Nanobody design against an Azospirillum phosphatase-like domain

The target is the beta-lactamase hydrolase-like protein phosphatase-like domain-containing protein from Azospirillum.

Target sequence: MPTLSQIADGVYAAGQLHDEDLAELARQGVKVIVNNRPDGEEPGQPTAGHAAEVAAKHGMAYHYIPVGREGPTEQAVDQMAAVLKDAQGPLVAHCRSGARSTNIYQMARARLAGAR

Starting nanobody, numbered sequentially along the chain: QVQLVESGGGLVQAGDSLRLSCAASGRTSSLYVFAWFRQAPGKEREFVAAIIWSDGSTYYADSVRGRFTISKDNAKNTVNLRMNSLKSEDTAIYYCAADDLADTELISGVYAYDYWGQGTQVTVSS

Predicted starting complex, target first:
């Protein structure tokens, strides 16, 4: 289990999650997983498709919103904002280290707080 | 996991020199690039300098070129930033960053780096 960094009430950022981590997060009451890590960044990295199946088995919603090295697109920030608005319980967003997930969260919250 | 720890910040006078260090620990063998960024109050994080670990190639922001020198110590697994001729506009929190980034066109982008230190304050009084 990577370290969870609390970035807001009920919102956490983390590094890479594996199958056993998803199972444990579900046992801890997490309801939503956001994957901000593009598939194929390193060997042995779980695919978003596989992780979505694992999350579904454990009753968690799963969203794939990749953030590349050039930063999030406008569409990715909009998708993240929609997920945050609709989330019904504790949420974990992850990427390689948690840094990209924290950044897109802050951008999405700013968008939700202000009119677009 | 990779951990980066900065040290060497402080309060200095304009024209002084200061040396920052960044110690890397954990799974560091895959790291390819180390960089310094800085953030002044109310501003975005901005690129300062970077070094390619394998060949020692260096990159600098225009605002610091000729005044700052980035270097590495392979034995200590550290990266250093020597800052000469400091100006009040150099006042900022300085962050060490690292990644396995292969594309040097992205070397100055904050999103290119997944690993960050907590920062060290540099204050330059006039």

All structures and binding outcomes here are computed predictions, and none comes from an assay.

The first candidate carries p.Asp114Gln in the nanobody's CDR3 loop, and predicted affinity falls sharply against the starting design, our initial incumbent. Asp114 forms salt bridges with target Arg96 and Arg100 and a backbone hydrogen bond to Ser97, although it lies near the like-charged Glu41. Glutamine is longer and neutral, and the model finds no reliable binding geometry for it. A short acid seems to suit this arginine pair.

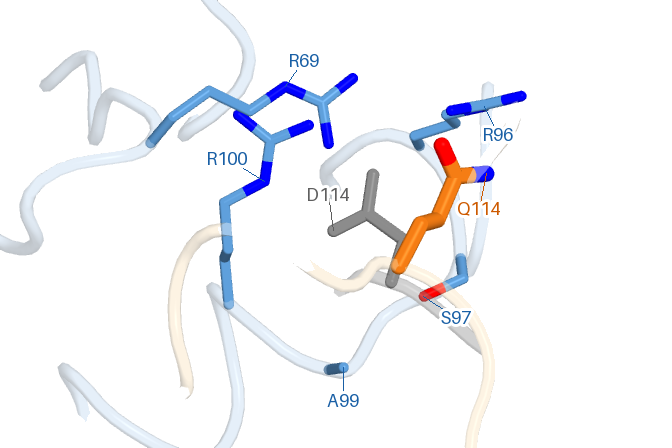
Mutation p.Asp114Gln is overlaid on the incumbent's pose, with the old side chain gray, the new one orange, and target residues including Arg96, Ser97 and Arg100 blue. Dashes in these pictures mark polar contacts in a single prediction; the description keeps to bonds found in a majority of the models.

The CDR3 pair p.Leu101Tyr + p.Tyr115Ile is computed to be strongly unfavorable. In the incumbent, Leu101 only grazes target Arg69, while Tyr115 rests against target Arg96 and Ser97. The candidate cannot be placed with confidence, so the added bulk and the lost ring both remain suspects.

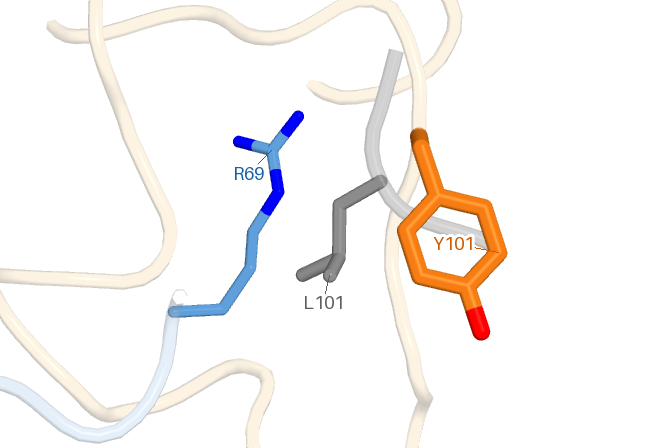
Mutation p.Leu101Tyr is overlaid on the incumbent's pose beside target Arg69.

With p.Asp114Tyr, predicted affinity drops steeply. An aromatic ring can stack against arginine, but it cannot reproduce aspartate's salt bridges to target Arg96 and Arg100, and it needs much more room. No dependable complex emerges.

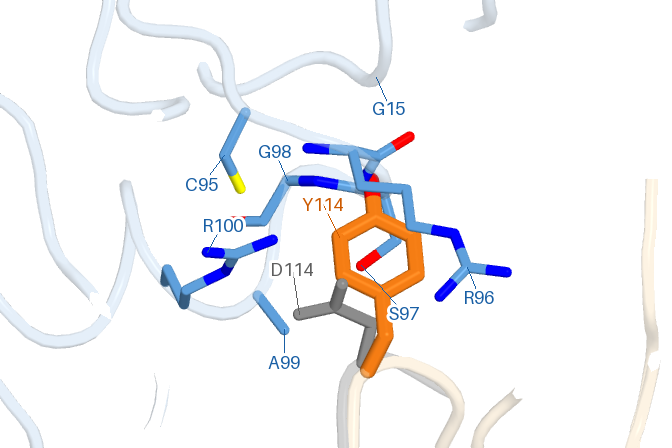
Mutation p.Asp114Tyr is overlaid on the incumbent's pose near target Arg96, Ser97 and Arg100.

Next comes p.Asp100Gln + p.Tyr111Leu, again in CDR3, and predicted affinity falls a long way. Asp100 pairs with target Arg69 and Arg96, and Tyr111 lies across the target's Arg69 to Pro72 loop and helical Asn103. The candidate gives up both a charge and a broad ring, and its placement is uncertain. Either loss could be responsible.

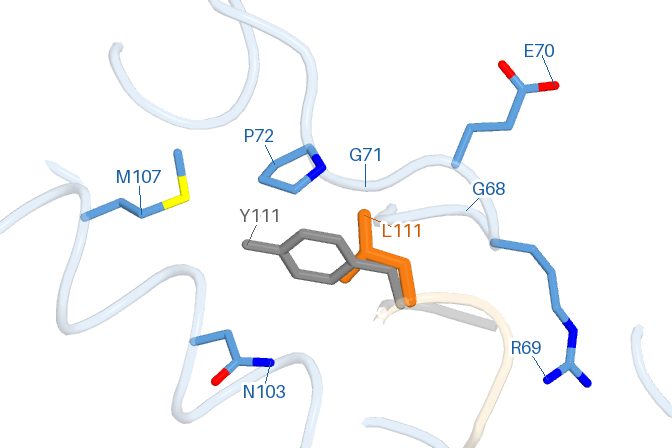
Mutation p.Tyr111Leu is overlaid on the incumbent's pose by target Arg69 to Pro72 and Asn103.

Combining p.Asp99Gln + p.Ala112Tyr is computed to be highly unfavorable. Asp99 is another CDR3 acid bridging target Arg69 and Arg96, and Ala112 makes a backbone hydrogen bond to that same Arg69. The model settles on no clear arrangement. Losing the acid is a plausible cause, but this candidate cannot separate the two mutations.

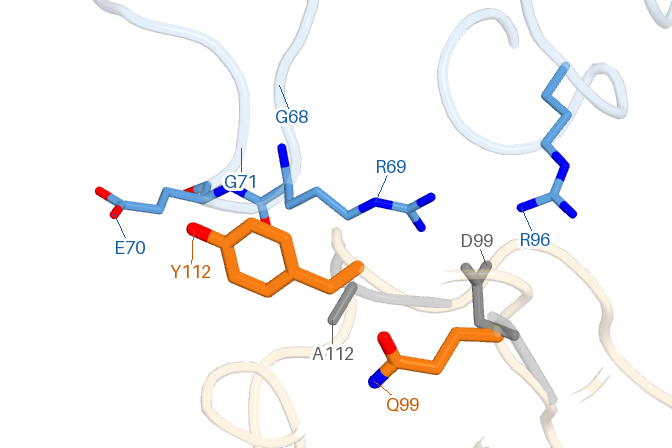
Mutations p.Asp99Gln + p.Ala112Tyr are overlaid on the incumbent's pose near target Arg69 and Arg96.

For p.Ser30Trp + p.Asp99Glu, predicted affinity falls heavily. Ser30, in CDR1, has no consistent contact with the target. Glutamate keeps the charge that Asp99 offers target Arg69 and Arg96, but adds a methylene. With no trustworthy complex, we cannot tell whether the longer acid or the new tryptophan is at fault.

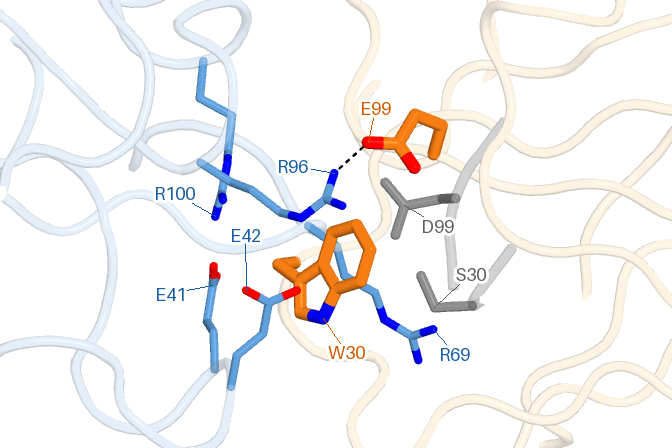
Mutations p.Ser30Trp + p.Asp99Glu are shown with target residues including Arg69, Arg96 and Arg100.

Mutation p.Tyr115Trp raises predicted affinity, and this candidate becomes the incumbent. Tyrosine touches target Arg96 and Ser97, whereas tryptophan packs only against Ser97. The larger ring may fit this loop better, though the contacts alone do not explain the gain.

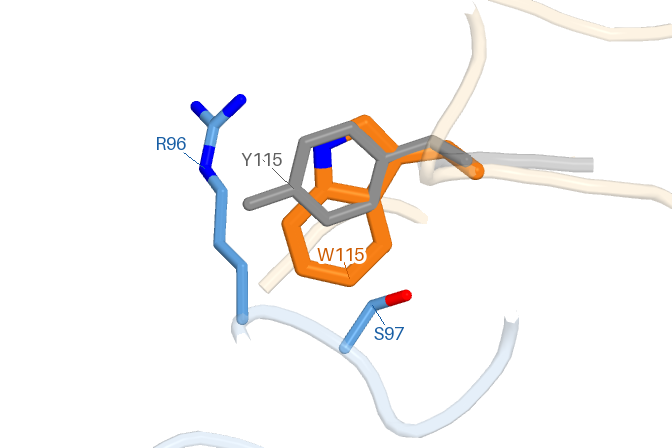
Mutation p.Tyr115Trp is shown beside target Arg96 and Ser97.

On that background, p.Ala112Tyr leaves predicted affinity essentially unchanged, and the incumbent keeps its alanine. Both residues hydrogen-bond to target Arg69 through backbone, an interaction that need not depend on the side chain. This tolerance points to p.Asp99Gln as the likelier problem in the earlier pair, although the backgrounds differ.

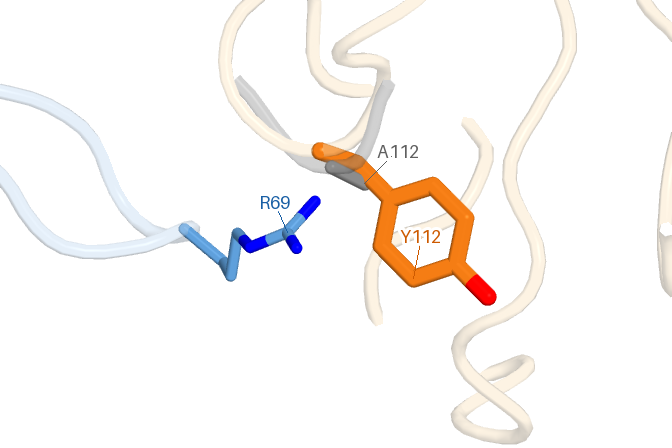
Mutation p.Ala112Tyr is shown beside target Arg69.

Introducing p.Asp114Trp is computed to be very unfavorable. In the current incumbent, Asp114 forms salt bridges with target Arg69 as well as Arg96 and Arg100. The bulky, neutral indole can make none of these, and no convincing binding mode is found.

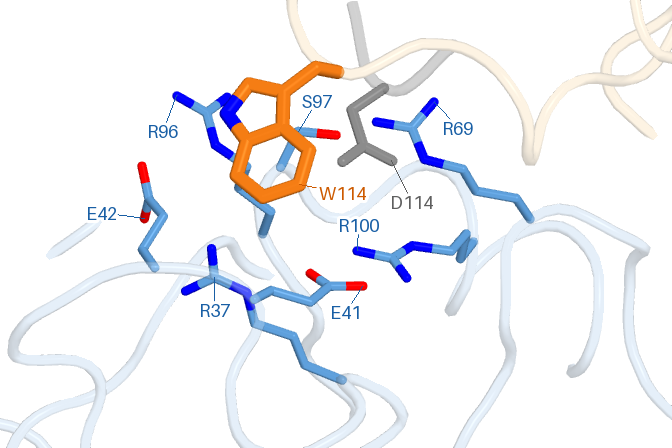
Mutation p.Asp114Trp is shown with target residues including Glu41, Arg69, Arg96 and Arg100.

Predicted affinity rises with the CDR3 pair p.Leu106Arg + p.Tyr111Trp, and both mutations are carried forward. Leu106 packs against target Arg69 and Glu70, while Arg106 keeps only the Arg69 contact. Trp111 retains the tyrosine's partners and also reaches target Val67, Arg100 and Met107. Wider coverage of nonpolar surface is an appealing explanation, but neither mutation is tested alone.

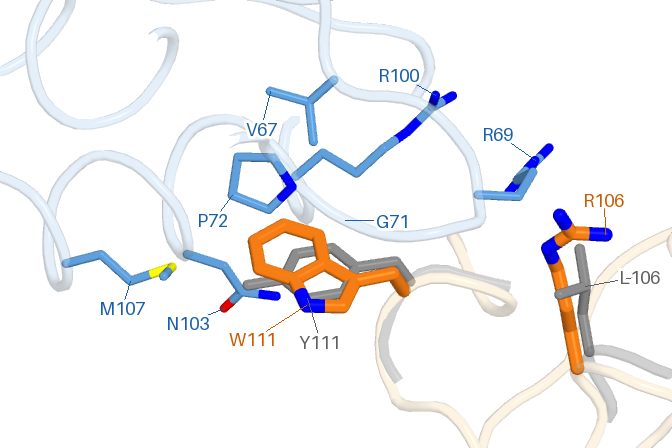
Mutations p.Leu106Arg + p.Tyr111Trp are shown with target residues including Val67, Arg69, Pro72 and Met107.

The candidate with p.Glu105Ser + p.Arg106Tyr is computed to be favorable and takes over as incumbent. CDR3 position 105 makes no lasting target contact with either side chain. Tyr106 packs against target Glu70 in addition to Arg69. Elsewhere, nanobody Asp100 gains a salt bridge to Arg69, and Trp111 loses touch with Glu70. A neutral ring may be a better neighbor for Arg69 than another positive charge, though the serine could also contribute.

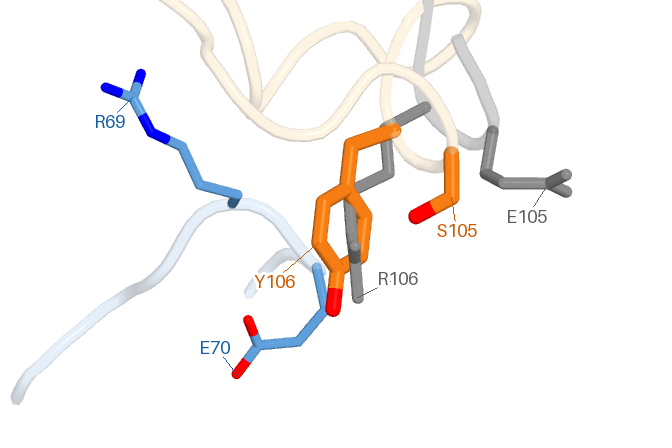
Mutations p.Glu105Ser + p.Arg106Tyr are shown with target Arg69 and Glu70.

Under p.Trp111Gln, predicted affinity falls markedly. Glutamine still touches target Gly71, Pro72 and Asn103, but loses Val67, Arg100, Ile104 and Met107. The backbone hydrogen bond from nanobody Ala112 to target Arg69 also disappears. We can infer that the large ring both covers a hydrophobic patch and steadies the adjacent backbone.

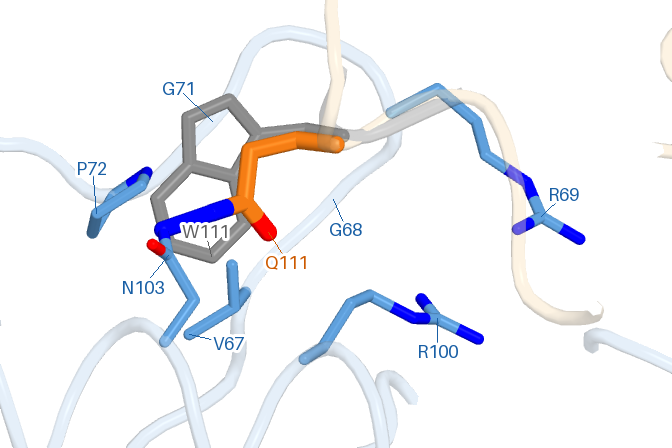
Mutation p.Trp111Gln is shown with target residues including Val67, Gly71, Pro72 and Asn103.

Mutation p.Asp114Asn is computed to be severely unfavorable. Asparagine has nearly the shape of aspartate and keeps the packing against target Arg96 and the backbone hydrogen bond to Ser97, but both salt bridges vanish. Nanobody Asp99 also loses its bridge to target Arg96, and Asp100 its bridge to Arg69. Shape without charge appears insufficient, and the effect spreads to the other acids.

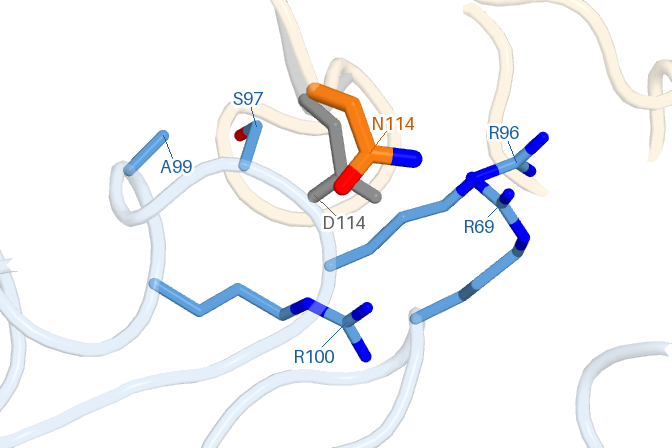
Mutation p.Asp114Asn is shown among target Arg69, Arg96, Ser97 and Arg100.

With p.Asp114Glu, there is a large fall in predicted affinity. Glutamate keeps the salt bridge to target Arg100 and adds hydrogen bonds to Ser97, but no longer bridges to Arg96. The same Asp99 and Asp100 bridges break as with asparagine, and nanobody Trp115 leaves target Ser97. The extra methylene probably puts the charge out of register, so the position seems to need both aspartate's charge and its length.

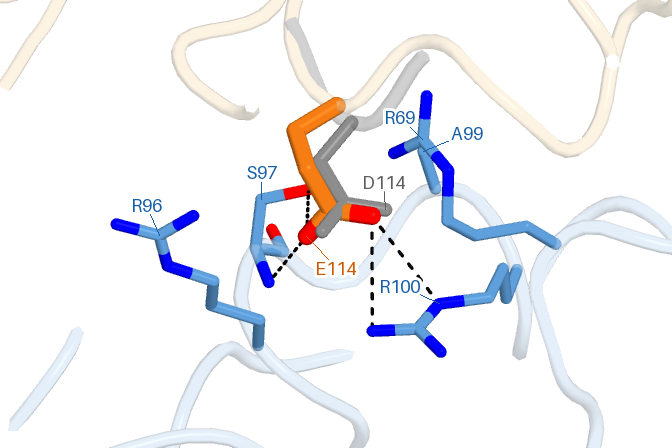
Mutation p.Asp114Glu is shown among target Arg69, Arg96, Ser97 and Arg100.

Predicted affinity plunges for p.Asp99Ser + p.Asp114Ala. These small, neutral side chains remove two of the acids that engage target Arg69, Arg96 and Arg100, and the complex can no longer be modelled reliably. The result fits the importance of the charged network without apportioning the loss.

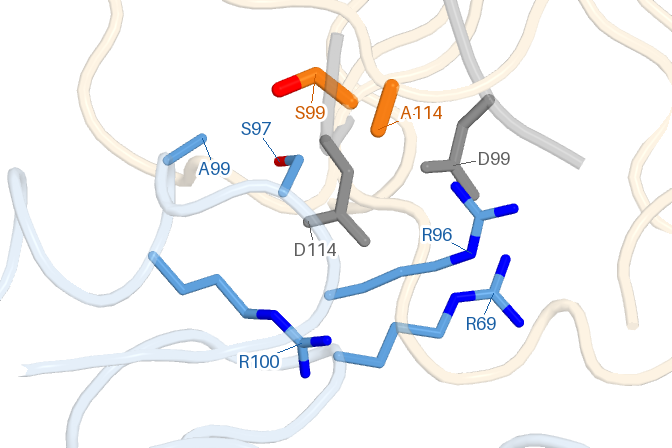
Mutations p.Asp99Ser + p.Asp114Ala are shown near target Arg69, Arg96 and Arg100.

The pairing p.Trp111Gln + p.Asp114Thr is computed to be deeply unfavorable. It removes both the ring that covers target Val67, Ile104 and Met107 and the acid that bridges Arg96 and Arg100, leaving no well-defined pose. Since p.Trp111Gln is already costly alone, we learn little about threonine itself.

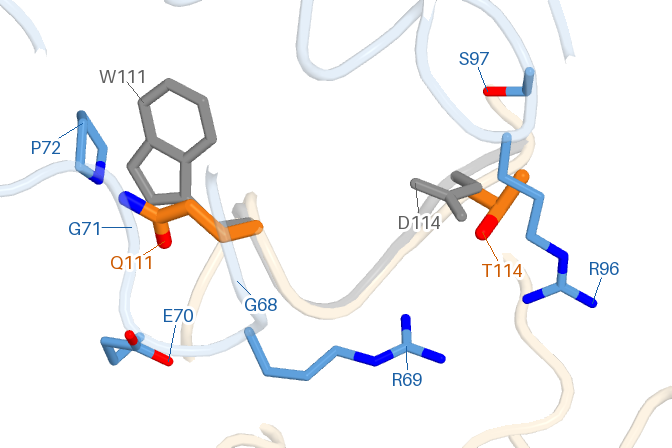
Mutations p.Trp111Gln + p.Asp114Thr are overlaid on the incumbent's pose near target Gly71, Pro72, Arg96 and Ser97.

For p.Ile107Leu + p.Trp115Tyr, predicted affinity falls, and the incumbent stays. Neither isoleucine nor leucine at CDR3 position 107 contacts the target consistently. Tyr115 regains packing against target Arg96 alongside Ser97, so the contacts do not account for the decline. It agrees with the earlier preference for tryptophan, though leucine may play a part.

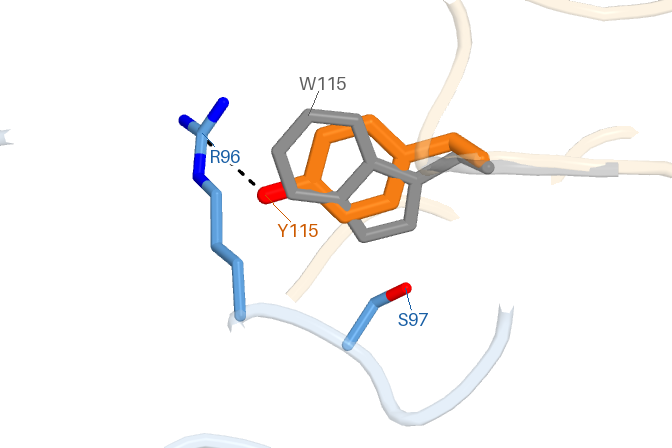
Mutation p.Trp115Tyr is shown beside target Arg96 and Ser97.

The best design overall therefore carries p.Glu105Ser + p.Leu106Tyr + p.Tyr111Trp + p.Tyr115Trp. Its predicted affinity is far above that of the start, and its interface is modelled with confidence.

Final nanobody: QVQLVESGGGLVQAGDSLRLSCAASGRTSSLYVFAWFRQAPGKEREFVAAIIWSDGSTYYADSVRGRFTISKDNAKNTVNLRMNSLKSEDTAIYYCAADDLADTSYISGVWAYDWWGQGTQVTVSS

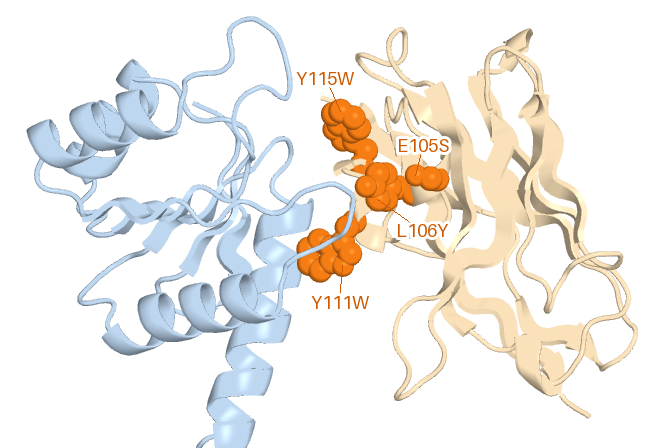
The final complex shows the target in pale blue and the nanobody in pale orange, with side chains that differ from the start as orange spheres.

Against this target, the predictions favor a CDR3 that presents short acids to Arg69, Arg96 and Arg100. Nanobody Asp114 is the clearest requirement, as every replacement tried alone sharply lowers predicted affinity. Asp99 and Asp100 complete the network and are best kept, although they are only mutated in pairs with other positions.

Around those charges, the predictions favor large aromatics on the nanobody: Trp111 over target Val67, Pro72, Ile104 and Met107, Trp115 against Ser97, and, less certainly, Tyr106 against Arg69 and Glu70. Position 112 holds target Arg69 through backbone and accepts alanine or tyrosine. In the final model, nanobody Leu101 also packs against Arg69, and framework Arg45 hydrogen-bonds to target Asn103. The changes to avoid are neutralizing or lengthening Asp114 and trading the ring at 111 for a smaller polar side chain.